A binder for this site has to solve two chemical problems together. The target, a transcriptional regulator from Coriobacteriaceae, presents nonpolar side chains that favor burial, and beside them charged and backbone groups that need new partners if they give up water. The binder is an 87-residue minibinder. Every structure and binding effect described here is computed, and none is measured.

The target sequence is: MPIVMRLDRVMADRKMSSLELAEKVGISPVNISRIKTGRLKGIRFSTLTAMCEALHCKPGDIIDYMSDDEYAEAFGAASGAEHDSGSSGRA

The starting binder is: SDALEFVASIVKEFVRRYPGEKLIAILRFLFFAEDDDEEDEEDDELEEAALRALEAALDGGAPEETQRAARRFVRRVRRRLRRRRRQ

Folding the sequences together gives this model.
């Protein structure tokens, strides 16, 4: 997935913990952790709105498109082609 | 409401910032957030506002490549919203 979450950087700049953010946004700390690690496949508009409000940031500060270097490290060097049939693991 | 206006501004910003395929990837991430187990009427309203803002921003000067990809995406989203309303 070419989308990256920059939540870790914004939280560090604001000195905001995952627990504090979870309380301000109204979601569980588990969901904050998933957002920080990119384990969510999406984020709802309501959640994104609340996060921007709590962190006083713009949506583009949190959600970004993967840079070419990041993409190459995630998918180019790992030779994902030999493991591209991994989608069968969801069955 | 203020949330509806903010959501519209989110979409406008991304349409201006990300062309073509990058925009579609962002939109998919926002509109098809299937990891959330719970949905409510507010989420549906926010998605409708986002979709209307996307259409308006495309009319406002998006490049042709972006418009083609985004209009196909809009049709897909409207389909899913109609399915959801049946519940």
């Amino acid at each position: 997935m070419p989308i990256v979450m920059r939540l870790d950087r914004v939280m560090a700049d604001r000195k905001m913990s995952s627990l504090e953010l979870a309380e301000k946004v109204g979601i569980s700390p588990v969901n904050i952790s998933r957002i920080k690690t990119g384990r969510l496949k999406g984020i709802r508009f309501s959640t994104l709105t609340a996060m921007c409000e709590a962190l006083h940031c713009k949506p583009g500060d949190i959600i970004d498109y993967m840079s070419d270097d990041e993409y190459a490290e995630a998918f180019g060097a790992a030779s994902g082609a030999e493991h591209d049939s991994g989608s069968s693991g969801r069955a | 409401s203020d949330a509806l206006e903010f959501v519209a501004s989110i979409v406008k910003e991304f349409v201006r910032r990300y062309p073509g395929e990058k925009l579609i990837a962002i939109l998919r991430f926002l509109f098809f957030a299937e990891d959330d187990d719970e949905e409510d009427e507010e989420d549906d309203e926010l998605e409708e506002a986002a979709l209307r803002a996307l259409e308006a921003a495309l009319d406002g000067g998006a490049p042709e490549e972006t418009q083609r990809a985004a209009r196909r995406f809009v049709r897909r989203v409207r389909r899913r919203l109609r399915r959801r309303r049946r519940q």

Binder helices 1 and 2 lie against a nonpolar surface that includes target I3, F45, L48, P59 and I63. An acidic binder loop passes target R44 and leads into helix 3, which meets target F45 and S46. Each mutant is compared with the parent sequence, meaning the best design so far. Swaps are always in the binder, and target residues are labelled as such.

The first mutant is E13D+D36Y+E47R. E13 in helix 1 grazes target P59, D36 in the loop forms a salt bridge with target R44, and E47 in helix 3 grazes target F45. Predicted binding is essentially unchanged, and the parent sequence stays. D13 makes no lasting contact, Y36 lies against target L40, R44 and T47, and R47 meets target F45 while bringing its positive charge near target R44. The added packing may offset the poorer charge pairing.

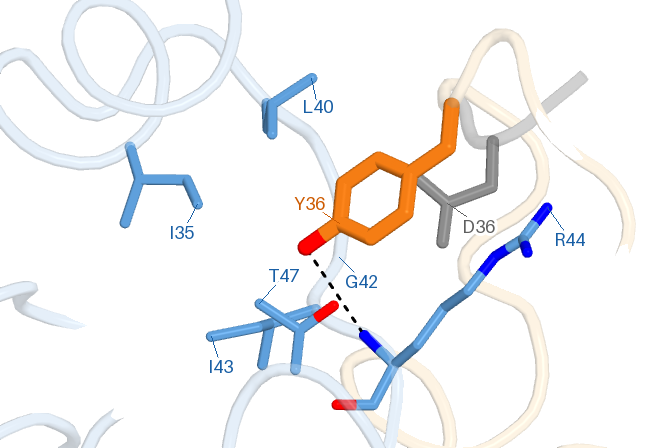
D36Y near target L40, R44 and T47, with the old side chain in gray, the new one in orange and the target in blue. Each close-up shows one of several predicted models, with close polar atoms joined by dashes; the description keeps to bonds found in a majority of the models.

Next comes F29M+D43E. F29 in helix 2 spreads over target I3, M5, K41, G42, I43 and I63 and shares a backbone hydrogen bond with target I43. D43 in helix 3 hydrogen-bonds to target S46. The result is a predicted gain, and both swaps enter the parent sequence. M29 keeps the backbone bond and touches target I3 and G42. E43 retains the bond to target S46, rests against target R44 and reaches the backbone of target F45 and S46, although binder E39 loses its salt bridge to target R44. Glutamate's extra methylene plausibly lets it cap the exposed amides at the start of the target helix, but either swap could be responsible.

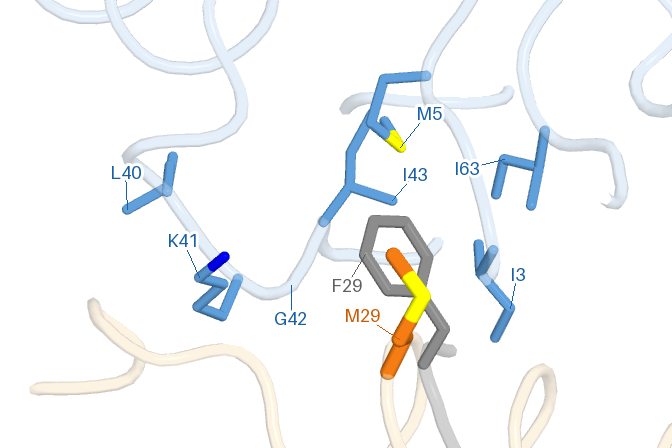
F29M beside target I3, G42, I43 and I63.

I10V shortens a helix 1 side chain that sits against target F45, L48 and P59. A predicted loss follows, and the swap is dropped. V10 reaches only target P59. Removing one carbon probably leaves the space between these nonpolar residues underfilled.

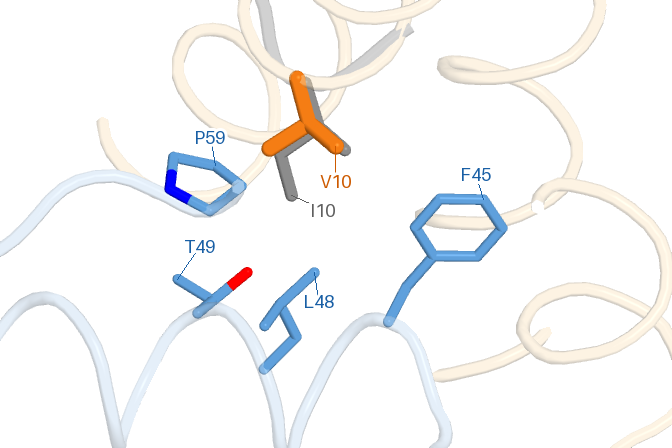
I10V among target F45, L48 and P59.

E43W replaces the glutamate that touches target R44 and hydrogen-bonds to target F45 and S46. The predicted loss is large, and no reliable bound arrangement emerges. With no contacts to inspect, a reasonable inference is that a bulky indole cannot do a carboxylate's job at this polar spot.

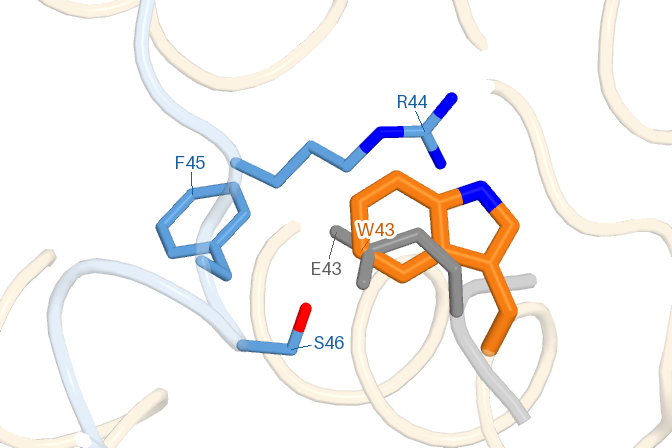
E43W with target R44, F45 and S46.

L30I+E43L changes the same glutamate along with L30 in helix 2, which contacts target I43 and F45. This mutant shows a large predicted loss and is set aside. I30 keeps those contacts and adds target R44, whereas L43 touches target R44 without any hydrogen bonds, and binder E47 leaves target F45. The missing bonds are a likely cause, though the branching of I30 may also matter.

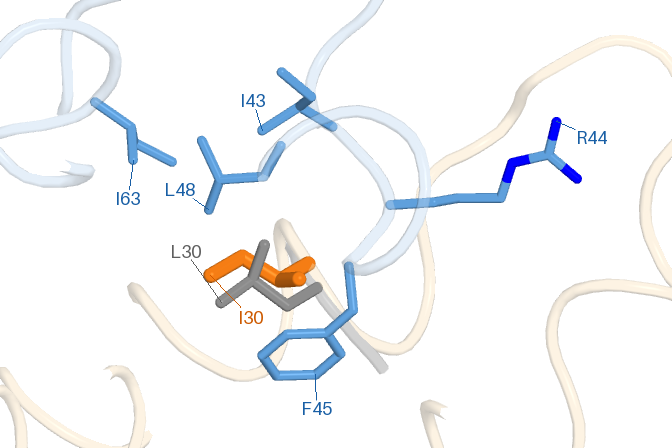
L30I near target I43, R44 and F45.

E38D shortens a loop residue that only brushes target R44. The prediction hardly moves, so the parent sequence is retained. D38 has no persistent contact, which suggests that the original touch contributes little.

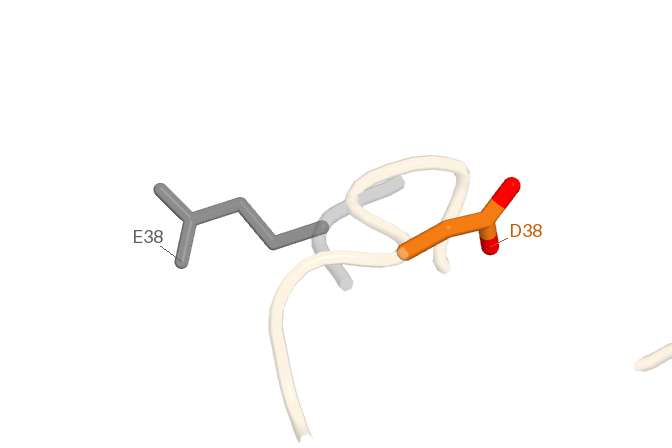
E38D, with no target residue close enough to draw.

In K22T+E34D, the helix 2 lysine lies along target Y65 and forms a backbone hydrogen bond with it, while the loop glutamate skims target L40 and K41. The pair gives a predicted loss and is not kept. D34 gains hydrogen bonds to the backbone of target K41 and G42, and binder D35 also engages the target. T22, however, touches target Y65 without the bond, binder Y18 loses its bond to target D64, and binder I26 leaves target Y65. Loosening at this edge appears to outweigh the new loop contacts.

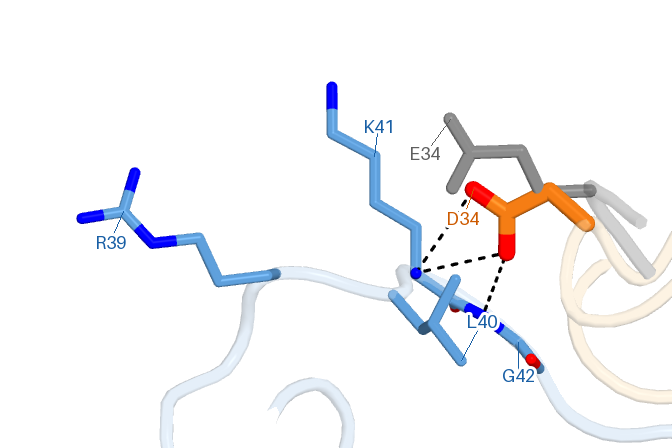
E34D beside target L40, K41 and G42.

V7A+K22R+A56E combines swaps in three helices. V7 contacts target F45, K22 holds target Y65 as before, and A56 has no regular partner. A predicted gain makes this mutant the parent sequence. A7 scarcely reaches target F45, E56 remains out of contact, and R22 keeps the hold on target Y65 while adding target M1. Binder E13 now meets target P59 and bonds to the backbone of target G60, which binder F14 also touches. The smaller residue 7 may let helix 1 settle differently, or arginine's reach may help; the effects cannot be separated.

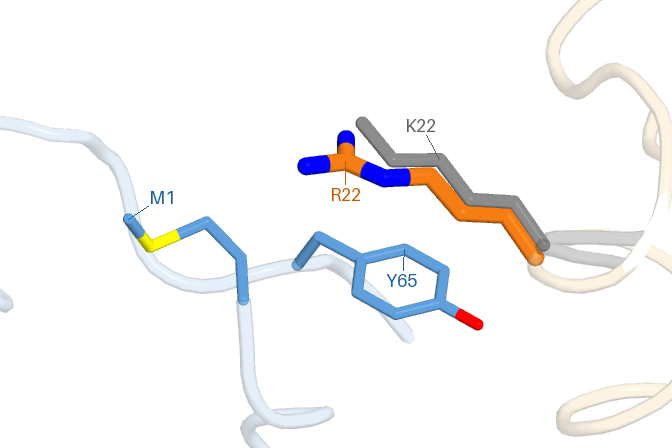
K22R with target M1 and Y65.

A7V+R22K+M29F restores three starting residues. In the parent sequence, A7 grazes target F45, R22 contacts target M1 and Y65, and M29 touches target I3 and G42 and bonds to the backbone of target I43. The outcome is a large predicted loss, so the reversals are discarded. V7 and F29 recover their broader contacts, but K22 misses target M1, binder I10 leaves target F45, and binder E13 releases target P59 and G60. More contact at individual positions can apparently come at the expense of the overall fit.

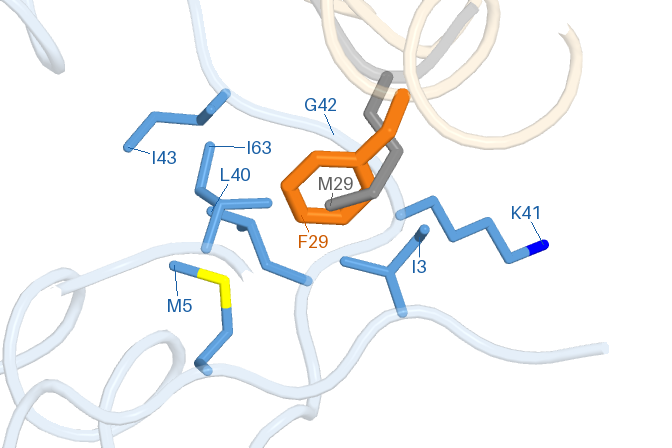
M29F against target I3, M5, G42, I43 and I63.

E39V alters a loop residue that by now has no consistent target contact. It brings a predicted gain and joins the parent sequence. V39 has no such contact either, so the interface does not explain the result. One possibility is that removing a charge eases repulsion within the very acidic loop.

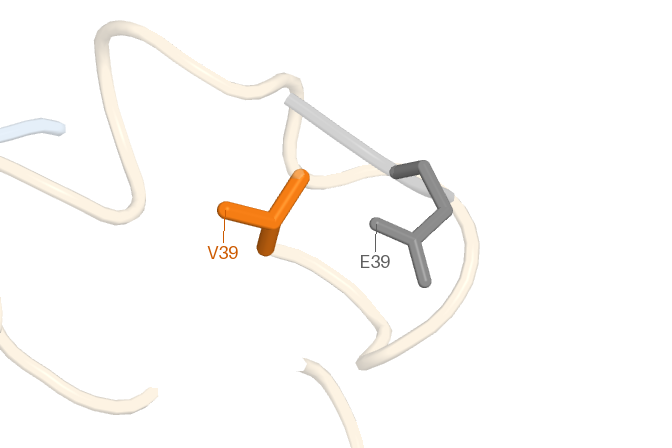
E39V, with the old binder laid onto the new pose and no target residue near enough to draw.

F6I replaces a helix 1 ring that covers target T49, C52 and P59. The swap is rejected with a predicted loss. I6 touches target T49 and E53 but misses target C52 and P59, while binder I10 loses target F45 and binder F14 loses target G60. The broad ring probably helps seat the whole helix.

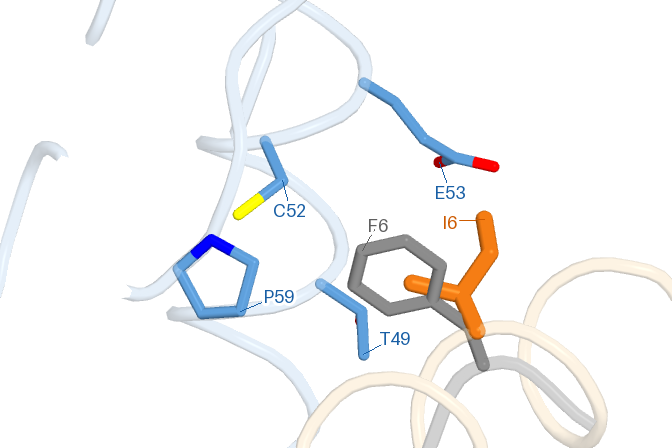
F6I near target T49, C52, E53 and P59.

E34D is now tried alone, at a loop position that rests against target R44. There is no appreciable predicted change, and E34 stays. D34 keeps the contact and adds a salt bridge, perhaps worth little because water competes for the charges. This neutrality points toward K22T as the cause of the earlier loss, although the parent sequence differs.

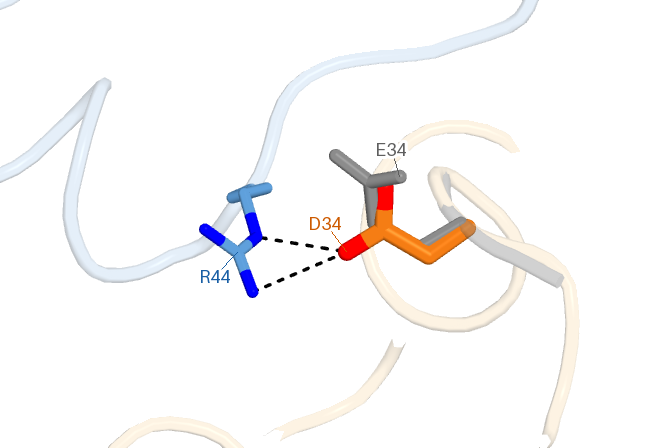
E34D beside target R44.

A33P+D40P+G60E puts two prolines in the loop and a glutamate in helix 3. A33 nestles against target G42, I43 and R44, D40 forms a salt bridge with target R44, and binder G60 makes no stable contact. The mutant shows a predicted loss and goes no further. P33 loses target I43, P40 only skims target R44 and S46, and E60 finds no partner. Either proline could be at fault.

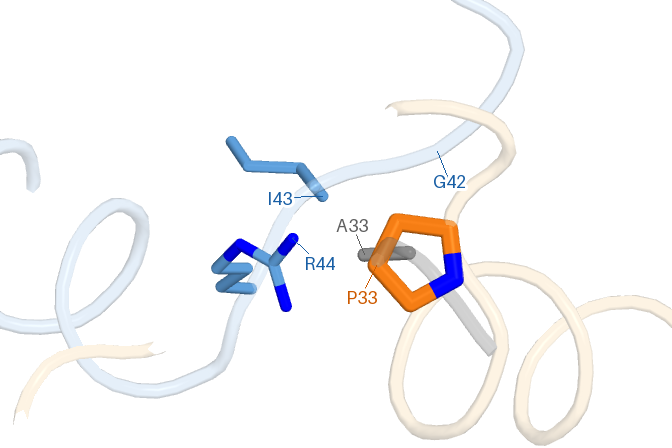
A33P, one of three swaps, with target G42, I43 and R44.

A33P alone tests the alanine that lies against target G42, I43 and R44. This too is a predicted loss, and alanine is retained. P33 again keeps target G42 and R44 but misses target I43. The swap is thus sufficient for a loss, probably because proline's ring restricts a backbone that must follow the target closely.

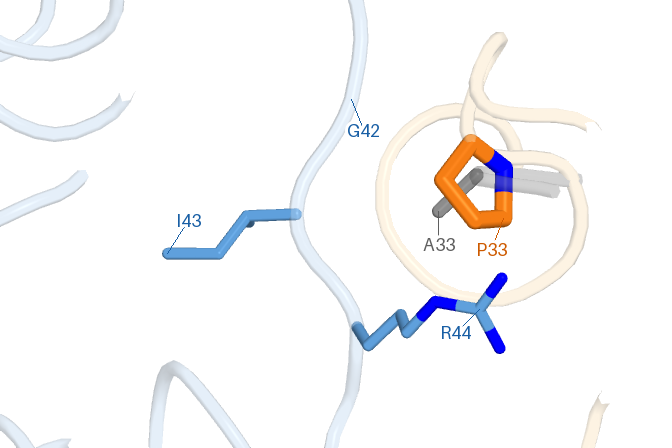
A33P as a single swap, with target G42, I43 and R44.

E47R reverses the charge of a helix 3 residue that contacts target F45. Predicted binding stays about level, leaving the parent sequence in place. R47 still meets the ring, although its charge is near target R44, and binder A7 and E43 also come against target F45. The nonpolar stem common to both side chains may matter more here than the charged tip.

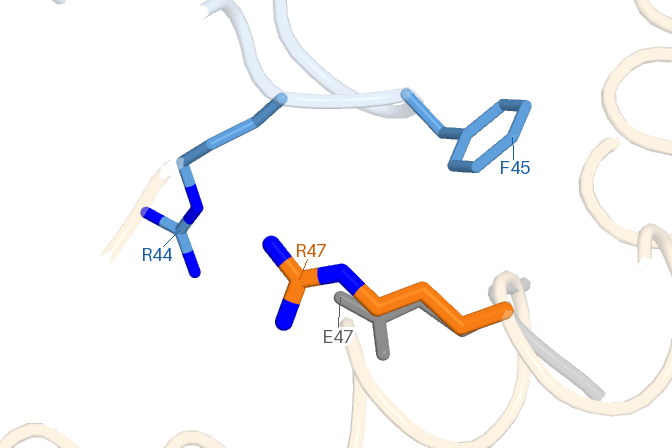
E47R near target R44 and F45.

E13L+E21R+L30V spans helices 1 and 2. E13 touches target P59 and bonds to the backbone of target G60, E21 brushes target Y65, and L30 contacts target F45. A large predicted loss rules the mutant out, and the binder can no longer be placed with confidence. Leucine cannot make the side-chain bond of E13, and valine has less reach than L30, but neither explanation is isolated.

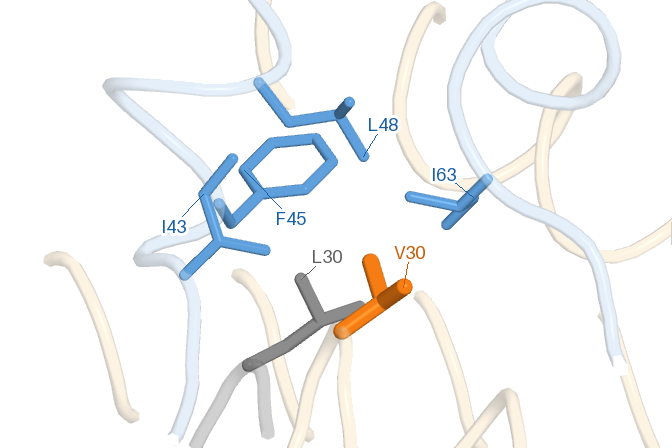
L30V among target I43, F45, L48 and I63.

F14M+L30A changes two nonpolar residues: F14 in helix 1 lies over target P59, G60 and I63, and L30 meets target F45. Again the predicted loss is large, with no dependable model of the complex, and the parent sequence stands. Both swaps plausibly weaken the central packing. Isoleucine, valine and alanine at position 30 each accompany a large loss, suggesting a preference for leucine, but always alongside other swaps.

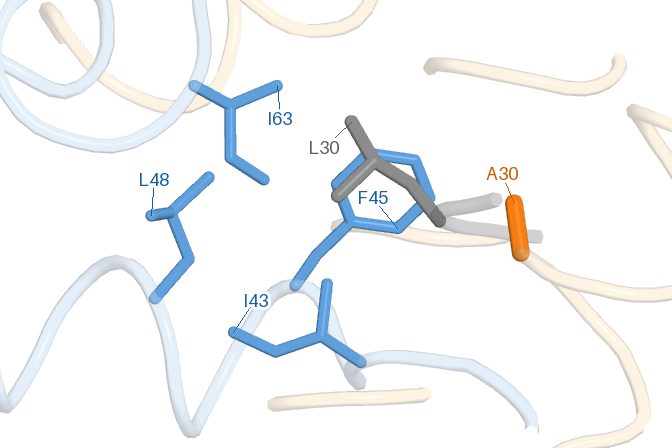
L30A with target I43, F45, L48 and I63.

In A3L+F6A+A33P, binder A3 in helix 1 has no settled contact, F6 covers target T49, C52 and P59, and A33 meets target G42, I43 and R44. The combination yields a predicted loss and is dropped. L3 just reaches target T49, A6 retains only that residue, P33 retains only target G42, and binder L46 leaves target F45. The added leucine apparently cannot make up for the missing ring and the proline.

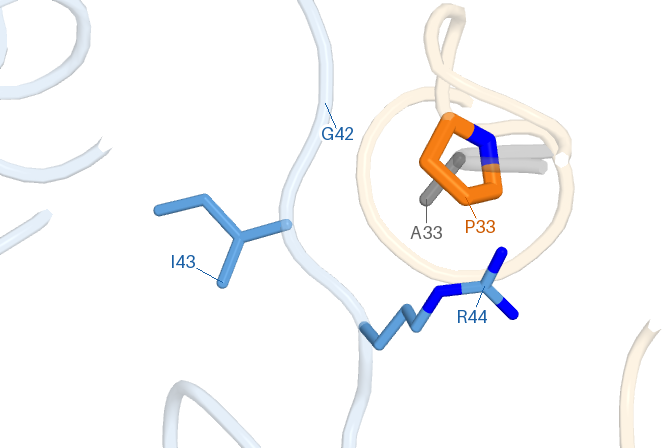
A33P, from A3L+F6A+A33P, beside target G42, I43 and R44.

I10T+D40P+A69L involves the isoleucine against target F45, L48 and P59, the aspartate paired with target R44, and a helix 4 alanine with no steady partner. The result is a predicted loss, and none of the swaps is kept. T10 reaches only target P59, P40 gives up the salt bridge, and L69 stays off the interface. Binder E13 also loses its bond to target G60. Threonine shares valine's short reach, so underfilling may again contribute.

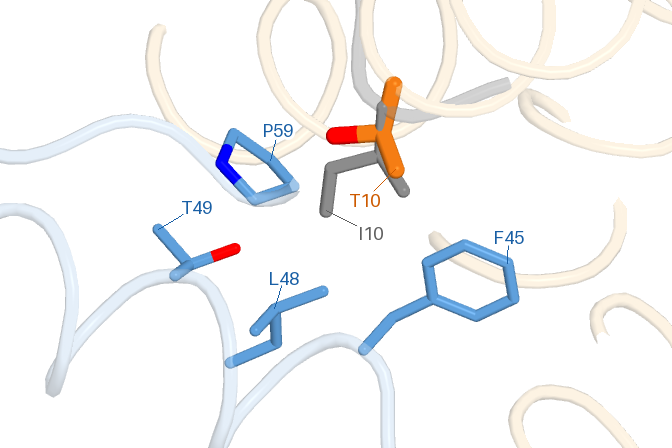
I10T among target F45, L48 and P59.

The best design overall is the parent sequence reached with E39V. It carries V7A+K22R+F29M+E39V+D43E+A56E, forms a confidently modelled interface, and shows a large predicted gain over the start.

Its sequence is: SDALEFAASIVKEFVRRYPGERLIAILRMLFFAEDDDEVDEEEDELEEAALRALEEALDGGAPEETQRAARRFVRRVRRRLRRRRRQ

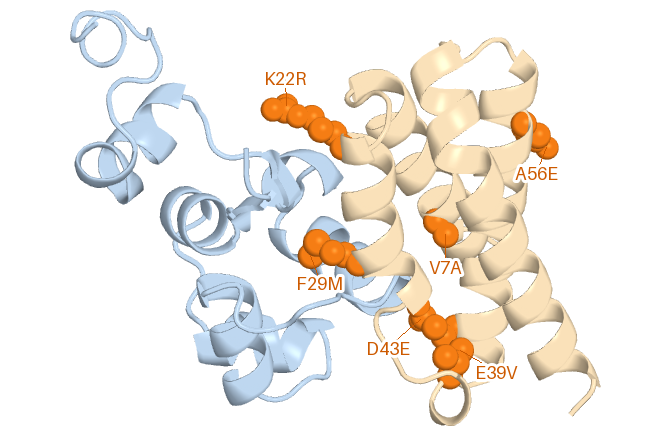
The final complex, with the target in pale blue, the binder in pale orange and side chains that differ from the start as orange spheres.

The predictions favor a well-filled nonpolar center against this target. The clearest cases are an aromatic ring at binder position 6, over target T49, C52 and P59, and isoleucine at 10, reaching target F45 and L48. Binder F14 and L30 also appear important, and V11, F31, L46 and A50 help surround target F45. Larger is not always better, since A7, R22 and M29 are favored as a set over the starting residues.

At the rim, the predictions favor polar groups that pair with the target's backbone: binder E43 at target F45 and S46, E13 at target G60, and the backbone bond of residue 29 to target I43. A long basic side chain at 22 suits the edge at target Y65. Acidic residues accompany target R44, but adding a salt bridge there brings no clear predicted benefit, and the loop does better with valine than glutamate at 39. The swaps to avoid are smaller side chains at 6 and 10, proline at 33, and bulky nonpolar replacements for the carboxylate at 43.